The target is a DUF5659 domain-containing protein from Candidatus Uhrbacteria.

Target sequence: MKNEIVKNSDLGVSACWLAKGGILERLEPIDHRRVAFVFQLEDWMKADEQRFWNDTLLINAKAYFSAIKELKLRLHASSGTTL

Starting antibody Fv, numbered sequentially along each chain: VH: EVQLVQSGGGLVQPGRSLRLSCTASGFTFSESEMSWVRQAPGKGLEWVGFIRRKGDNYTTEYAASVKGRFTISRDDSKSIAYLQMNSLKTEDTAVYYCTRDTPNSSYWGQGTLVTVSS VL: DVVMTQSPLSLPVTPGEPASISCRSSQSLLNDFDFSLLDWYLQKPGQSPQLLIYLASRRDSGVPDRFSGSGSGTDFTLKISRVEAEDVGVYYCMQAFDDTSYTFGPGTKVDIK

Modelled complex:
Amino acid sequence: MKNEIVKNSDLGVSACWLAKGGILERLEPIDHRRVAFVFQLEDWMKADEQRFWNDTLLINAKAYFSAIKELKLRLHASSGTTL
Amino acid sequence: EVQLVQSGGGLVQPGRSLRLSCTASGFTFSESEMSWVRQAPGKGLEWVGFIRRKGDNYTTEYAASVKGRFTISRDDSKSIAYLQMNSLKTEDTAVYYCTRDTPNSSYWGQGTLVTVSS
Amino acid sequence: DVVMTQSPLSLPVTPGEPASISCRSSQSLLNDFDFSLLDWYLQKPGQSPQLLIYLASRRDSGVPDRFSGSGSGTDFTLKISRVEAEDVGVYYCMQAFDDTSYTFGPGTKVDIK
């Protein structure tokens, strides 16, 4: 089976995936303003995305907070200004 | 090489319609947002609107000054973006640019003059 | 709509001198990722506009390092450390925070005095 991926540009959903142990493969720029977070696909990810938008997703609060910080840190560290 | 080649401008009377075309090459058109920006003679830049990429369901947004009169569309199979301008007013006289954003740049067409005059 | 202002509107310069252009927005341009969605464009005489700076401070590919952007939220600055003759033209800031209505500043004309 090939490694399948799933992408999302939403910080909240992506942080939920990361906080639940999703593996972030890379950041993929869409244009000079937007980025997609690219994860290895797990069966639970699409269902949790639906739960996120339906206000029914439960998640460890500290894990979610840490995931938000990590995604922002990675995005800022990937800037072209360090070239 | 990325290119945006524009066509379709000209002189029209108020109340008439005109369609501008923007033909793209050198990149994956269906993955790009396309914007229209205009510049009245001797004036600054004014954003007109955009059409989002296929992955964002081709949604559109328009400046208040053109909403309801202008329509942005695209044909990904031909790599063309369109600006349909209806009910043209003299205030719509401008050079119209199509533009495409990339992760670390933007590309602009050469501009197409539209003159709305009786 | 987000209102963008620029200062000064006209900036005569001598080659080799620094230049500084201010841009202000009527509301914060800071997004959920802590980037300010502010672009700087240059339109040289007779040419289409070109991107210089995006996300307030990042240079577009091929833009000389004498151009720098700074600021966050509502107050932004474009600096040219040593103006060259090819830098003449009109500089525009643009906000892309409100993705239903992008807006440009009025422009700053930079010219050799």

All structures and binding effects described here are computer predictions, not measurements.

What happens when VH D101K is combined with VL D32E, F33L and F35L? VH D101 starts against target H32, with a salt bridge to R33. VL D32 bonds through its backbone to target K72, VL F33 contacts target L11, F37, L75 and H76, and VL F35 rests on target L75 and H76.

The candidate ranks better and becomes the current lead. The pose shifts: VH K101 forms a backbone-to-backbone hydrogen bond with target H32, and VH E33 also bonds to that histidine, while the salt bridges from VH D101 and VL D39 to target R33 disappear. VL L33 keeps the phenylalanine's contacts, VL L35 retains target H76, and VL E32 only grazes the target. No single substitution can take the credit.

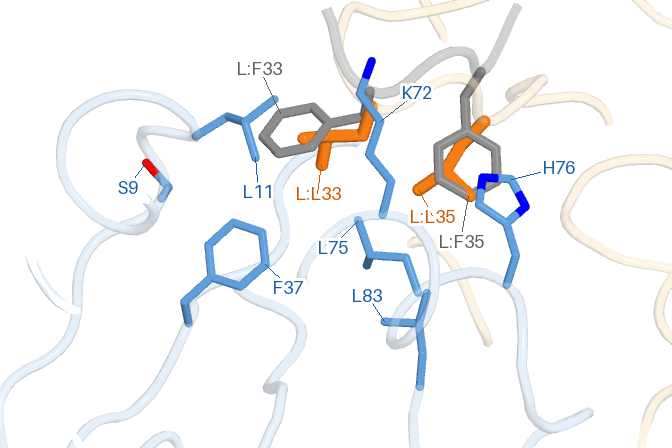
VL F33L and F35L near target L11, F37, L75 and H76, with old side chains gray, new ones orange and target residues blue. Each close-up shows one of several predicted models, with close polar atoms joined by dashes; the text counts only contacts that most of the models share.

How does VL L37Q fare, replacing a CDR-L1 leucine that lies against target R33?

It ranks lower and is dropped. The glutamine bonds to the backbone of target H32, but VH E33 loses a hydrogen bond to H32 and its contact with D31. The new polar contact probably fails to repay the disturbance around this target loop.

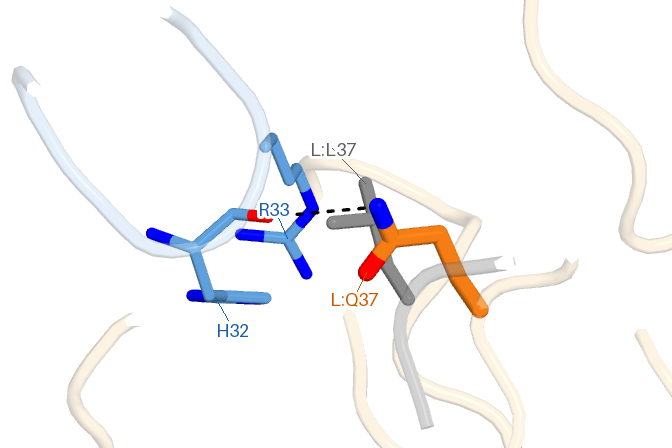
VL L37Q beside target H32 and R33.

What do VL D99E and Y102M do in CDR-L3, where the aspartate touches target R33 and the tyrosine target H32?

Predicted binding is improved, and both substitutions join the current lead. Each new residue keeps its predecessor's partner, while VH P103 leaves target P29. Flexible methionine may fit beside the histidine more easily than a rigid ring, though the contacts alone do not explain the gain.

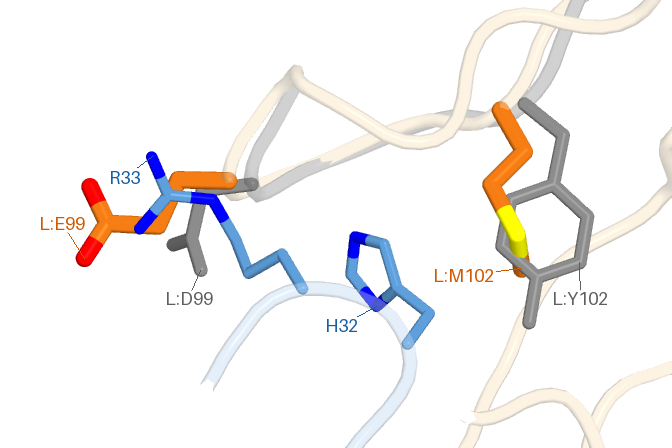
VL D99E and Y102M with target H32 and R33.

What if VL L33I and A96I are made together? VL L33 nestles against target L11 and L75, its backbone bonded to H76, while VL A96 only brushes target H32 and R33.

The predicted effect is strongly negative. VL I33 keeps target L75 and H76 but trades L11 for K72, and VL I96 meets target H32. Branching close to the backbone may suit the hydrophobic patch poorly, or VL I96 may crowd the loop; the pair cannot be separated here.

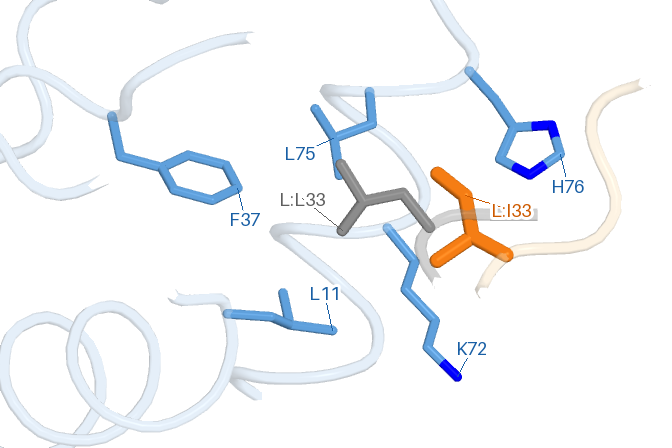
VL L33I among target L11, F37, K72, L75 and H76.

How does VL D98T compare, at a CDR-L3 position whose backbone hydrogen-bonds to target H32?

Predicted binding is essentially unchanged, and the current lead keeps its aspartate. Threonine makes the same bond, which suggests that the main chain matters more here than the side chain's charge.

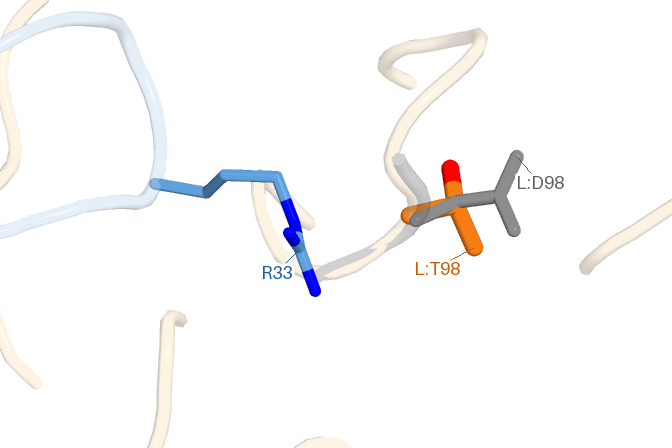
VL D98T next to target R33.

What comes of VH E33L, T102H and N104H with VL F97I? VH E33 touches target D31 and hydrogen-bonds to H32. VH T102 and N104 lean on target P29 and L83 respectively, and the VL F97 backbone bonds to target R33.

This candidate ranks far worse. It cannot be placed reliably on the target, so its contacts are unknown. Leucine cannot reproduce the glutamate's side-chain hydrogen bonding, a plausible cause, but any of the substitutions could contribute.

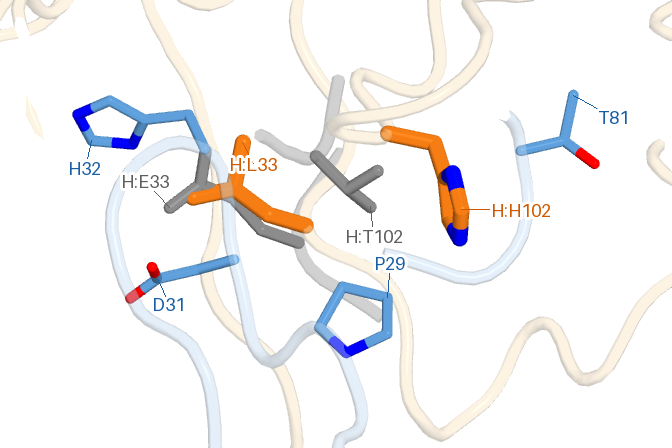
VH E33L and T102H with target P29, D31, H32 and T81.

What does VL L33H do to a position where leucine meets target L11 and L75 and bonds through its backbone to H76?

Predicted binding is sharply reduced, and no dependable binding arrangement emerges. Histidine's polar ring is probably a poor partner for the two target leucines, which offer only nonpolar side chains.

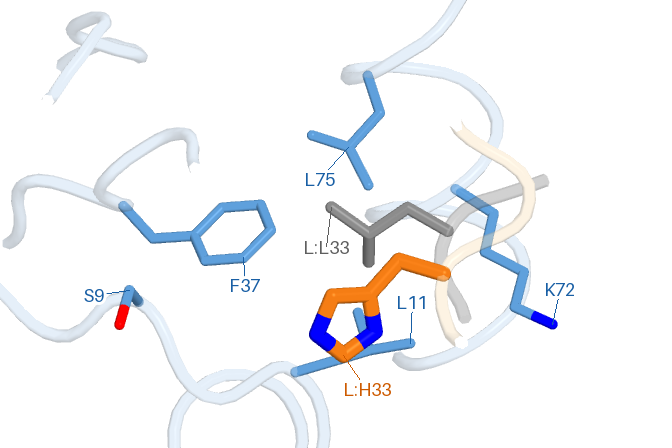
VL L33H with target S9, L11, F37, K72 and L75.

How about VL L33R paired with VL R58D? The first replaces that same leucine on target L11 and L75, the second a CDR-L2 arginine that hydrogen-bonds to the backbone of target L75.

The pair ranks far lower, and its position on the target is uncertain. Arginine would bring charge into a hydrophobic patch, while aspartate cannot donate a hydrogen bond to a backbone carbonyl. Either could account for the loss.

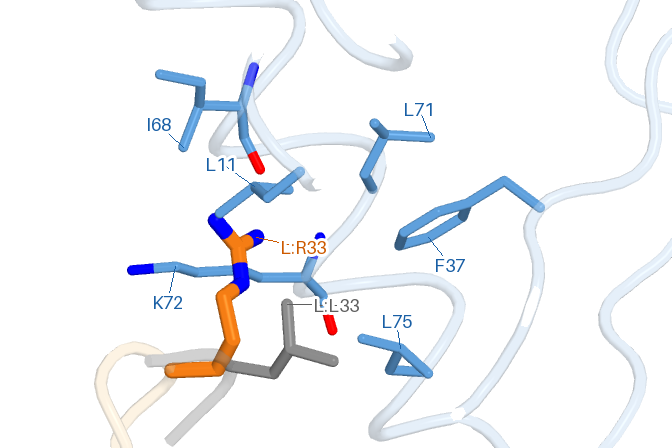
VL L33R with target L11, F37, I68, L71, K72 and L75.

What follows from VL M102Y, which returns tyrosine to the place where methionine touches target H32?

The candidate ranks worse, so methionine stays. Tyrosine still reaches target H32, and VH P103 gains contacts with target P29 and D31, but VH E33 loses its D31 contact and a hydrogen bond to H32, as it does with VL L37Q. This isolates a benefit of methionine, perhaps because it leaves room for the histidine to engage VH E33.

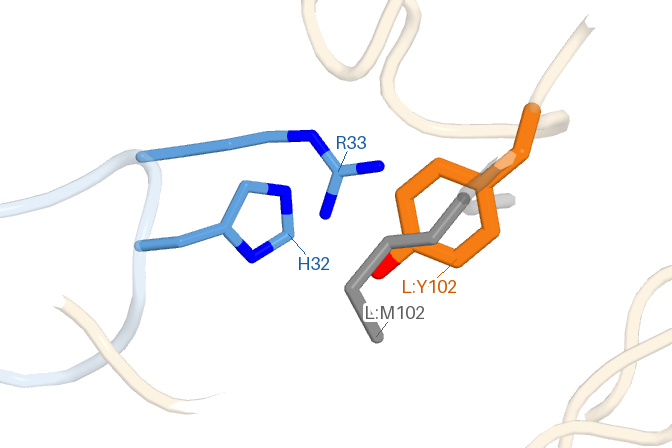
VL M102Y beside target H32 and R33.

What is the effect of VL R58W, which exchanges the arginine bonded to the backbone of target L75 for a large aromatic residue?

Predicted binding is greatly reduced. Tryptophan lies against target H76 without that bond. VL L33 loses target L75 and moves its backbone bond from H76 to K72, while VH N104 leaves target L83 for the L75 backbone. Arginine may therefore help hold the target helix in register.

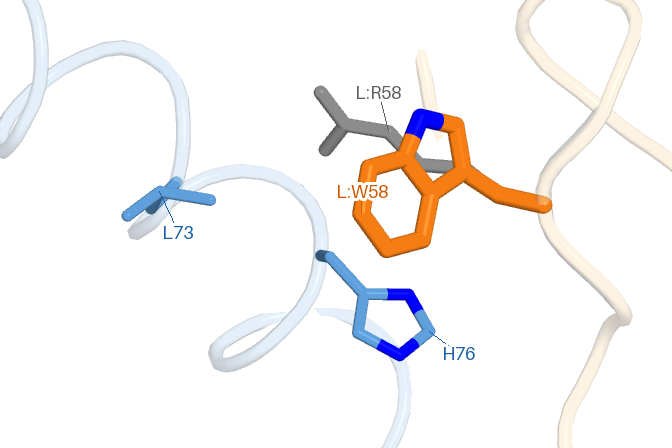
VL R58W near target L73 and H76.

Where does VH F50N with VL L37S, D98E and E99H stand? VH F50 rests against target H32, the VL D98 backbone bonds to the same histidine, and VL L37 and E99 both contact target R33.

It ranks far below the current lead, with no trustworthy model of the complex. Swapping phenylalanine and leucine for smaller polar residues may strip support from target H32 and R33, though the individual effects are unresolved.

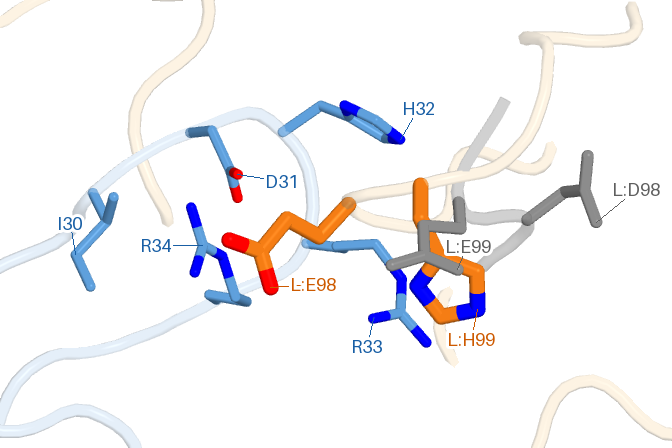
VL D98E and E99H with the target loop from I30 to R34.

What about VH F50P and VL N31V, given that the CDR-H2 phenylalanine contacts target H32 and the CDR-L1 asparagine hardly reaches target R33?

The predicted effect is large and negative, leaving the binding geometry undetermined. Proline removes the aromatic surface and may distort the local backbone, but the valine cannot be ruled out as a cause.

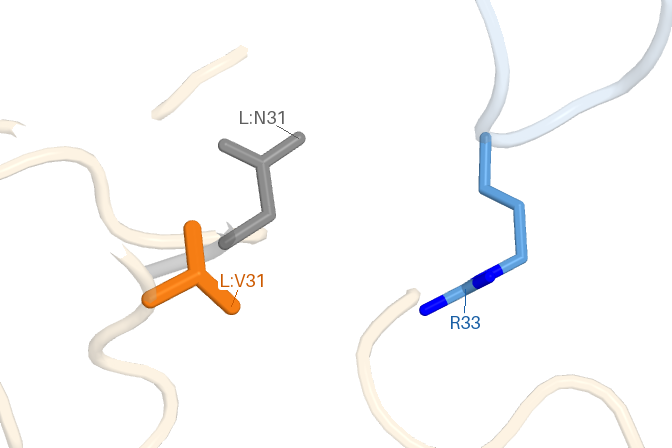
VL N31V with target R33.

How does the design respond to VH T102L plus VL E32L, D34H and Y54D? VH T102 touches target P29, VL E32 skims target L11 and K72, and VL D34 forms a salt bridge with that lysine. In the framework, VL Y54 contacts target G80 and bonds to its backbone.

It ranks much worse and settles into no convincing orientation. Giving up the salt bridge or the tyrosine's contacts could be costly, although neither is tested alone.

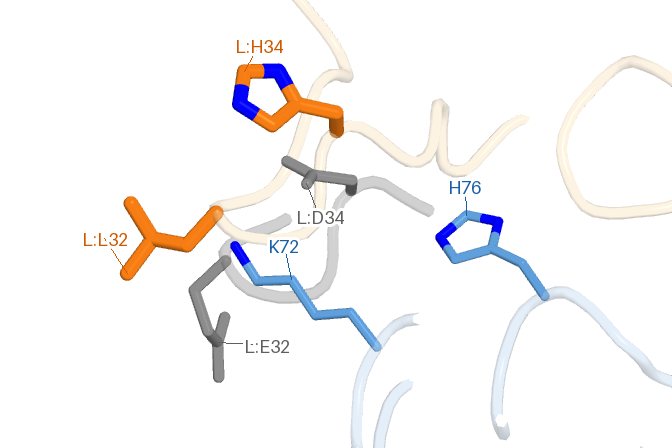
VL E32L and D34H with target K72 and H76.

What happens with VL L33F, which puts the starting phenylalanine in place of the leucine on target L11 and L75?

Predicted binding falls steeply, and the complex cannot be modelled with confidence. Phenylalanine occupies this patch in the starting design, so the preference seems to depend on context: the shifted pose and the other substitutions may leave too little room for the ring.

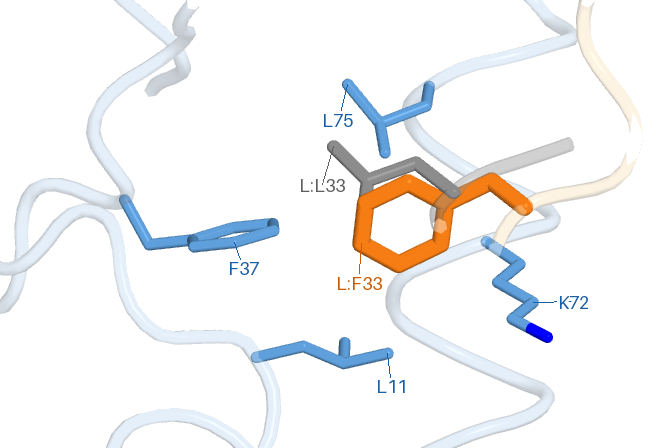
VL L33F with target L11, F37, K72 and L75.

What do VH N104D and VL A96S bring, where the asparagine rests on target L83 and the alanine sits at the edge of target H32 and R33?

The ranking is about the same, and neither is carried forward. VH D104 keeps target L83 and adds a bond to its backbone, while VL S96 contacts target H32. VH E31 also comes near the like-charged target E28, which may offset these additions.

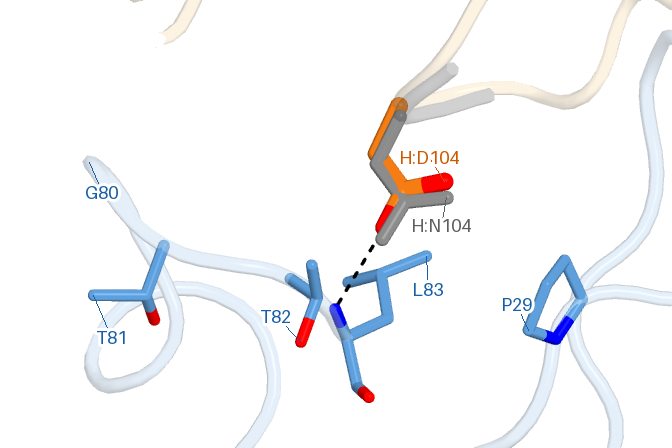
VH N104D near target P29 and G80 through L83.

How does VH P103I fare, replacing a CDR-H3 proline that sits against target H32, R33 and V35?

It ranks higher and becomes the current lead. Isoleucine fits against target P29 and V35 and makes a backbone-to-backbone hydrogen bond with D31, while VL Y54 now touches target L83 and bonds to its backbone. Unlike proline, isoleucine has a backbone NH to donate, so the gain plausibly combines main-chain pairing with hydrophobic contact.

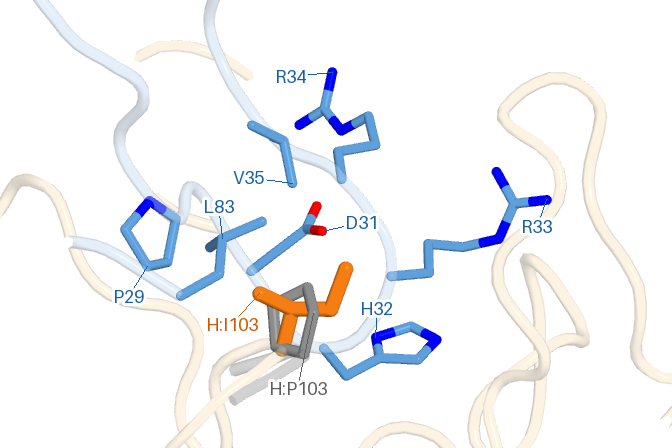
VH P103I among target P29, D31, H32, R33, V35 and L83.

This candidate is the best overall, ranking far above the start with a confidently predicted interface. It carries VH D101K and P103I, and VL D32E, F33L, F35L, D99E and Y102M.

Final design: VH: EVQLVQSGGGLVQPGRSLRLSCTASGFTFSESEMSWVRQAPGKGLEWVGFIRRKGDNYTTEYAASVKGRFTISRDDSKSIAYLQMNSLKTEDTAVYYCTRKTINSSYWGQGTLVTVSS VL: DVVMTQSPLSLPVTPGEPASISCRSSQSLLNELDLSLLDWYLQKPGQSPQLLIYLASRRDSGVPDRFSGSGSGTDFTLKISRVEAEDVGVYYCMQAFDETSMTFGPGTKVDIK

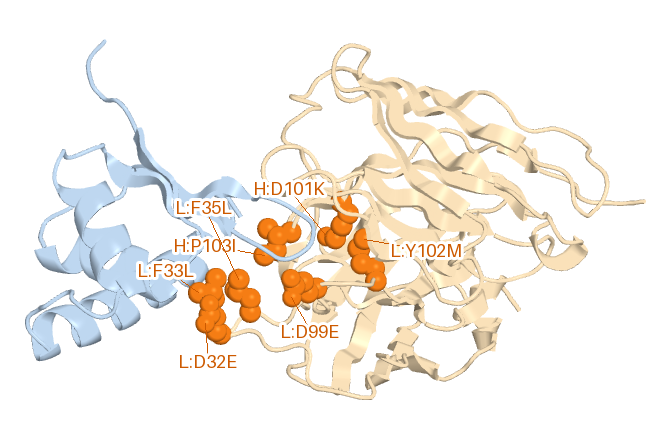
The whole final complex, with the target pale blue, the binder pale orange and side chains that differ from the start as orange spheres.

What, then, does this target want from a binder?

The predictions favor a close grip on the target stretch from P29 to V35, centered on H32. Backbone hydrogen bonds come from VH K101 and I103 and from VL F97 and D98, where threonine serves about equally well. Around them, the favored design uses hydrophobic side chains: VH I103 on target P29 and V35, VH F50 and flexible VL M102 on target H32, and VL L37 on target R33. Acidic VH E33 hydrogen-bonds to target H32, and VH D56 pairs with target R34.

At the target helices, the predictions favor leucine at VL 33 against target L11 and L75, and arginine at VL 58 for the L75 backbone, with VL D34 retaining its salt bridge to target K72. In this pose they disfavor histidine or phenylalanine at VL 33, tryptophan at VL 58, and substitutions such as VL L37Q and M102Y that add contacts while loosening the hold of VH E33 on target H32.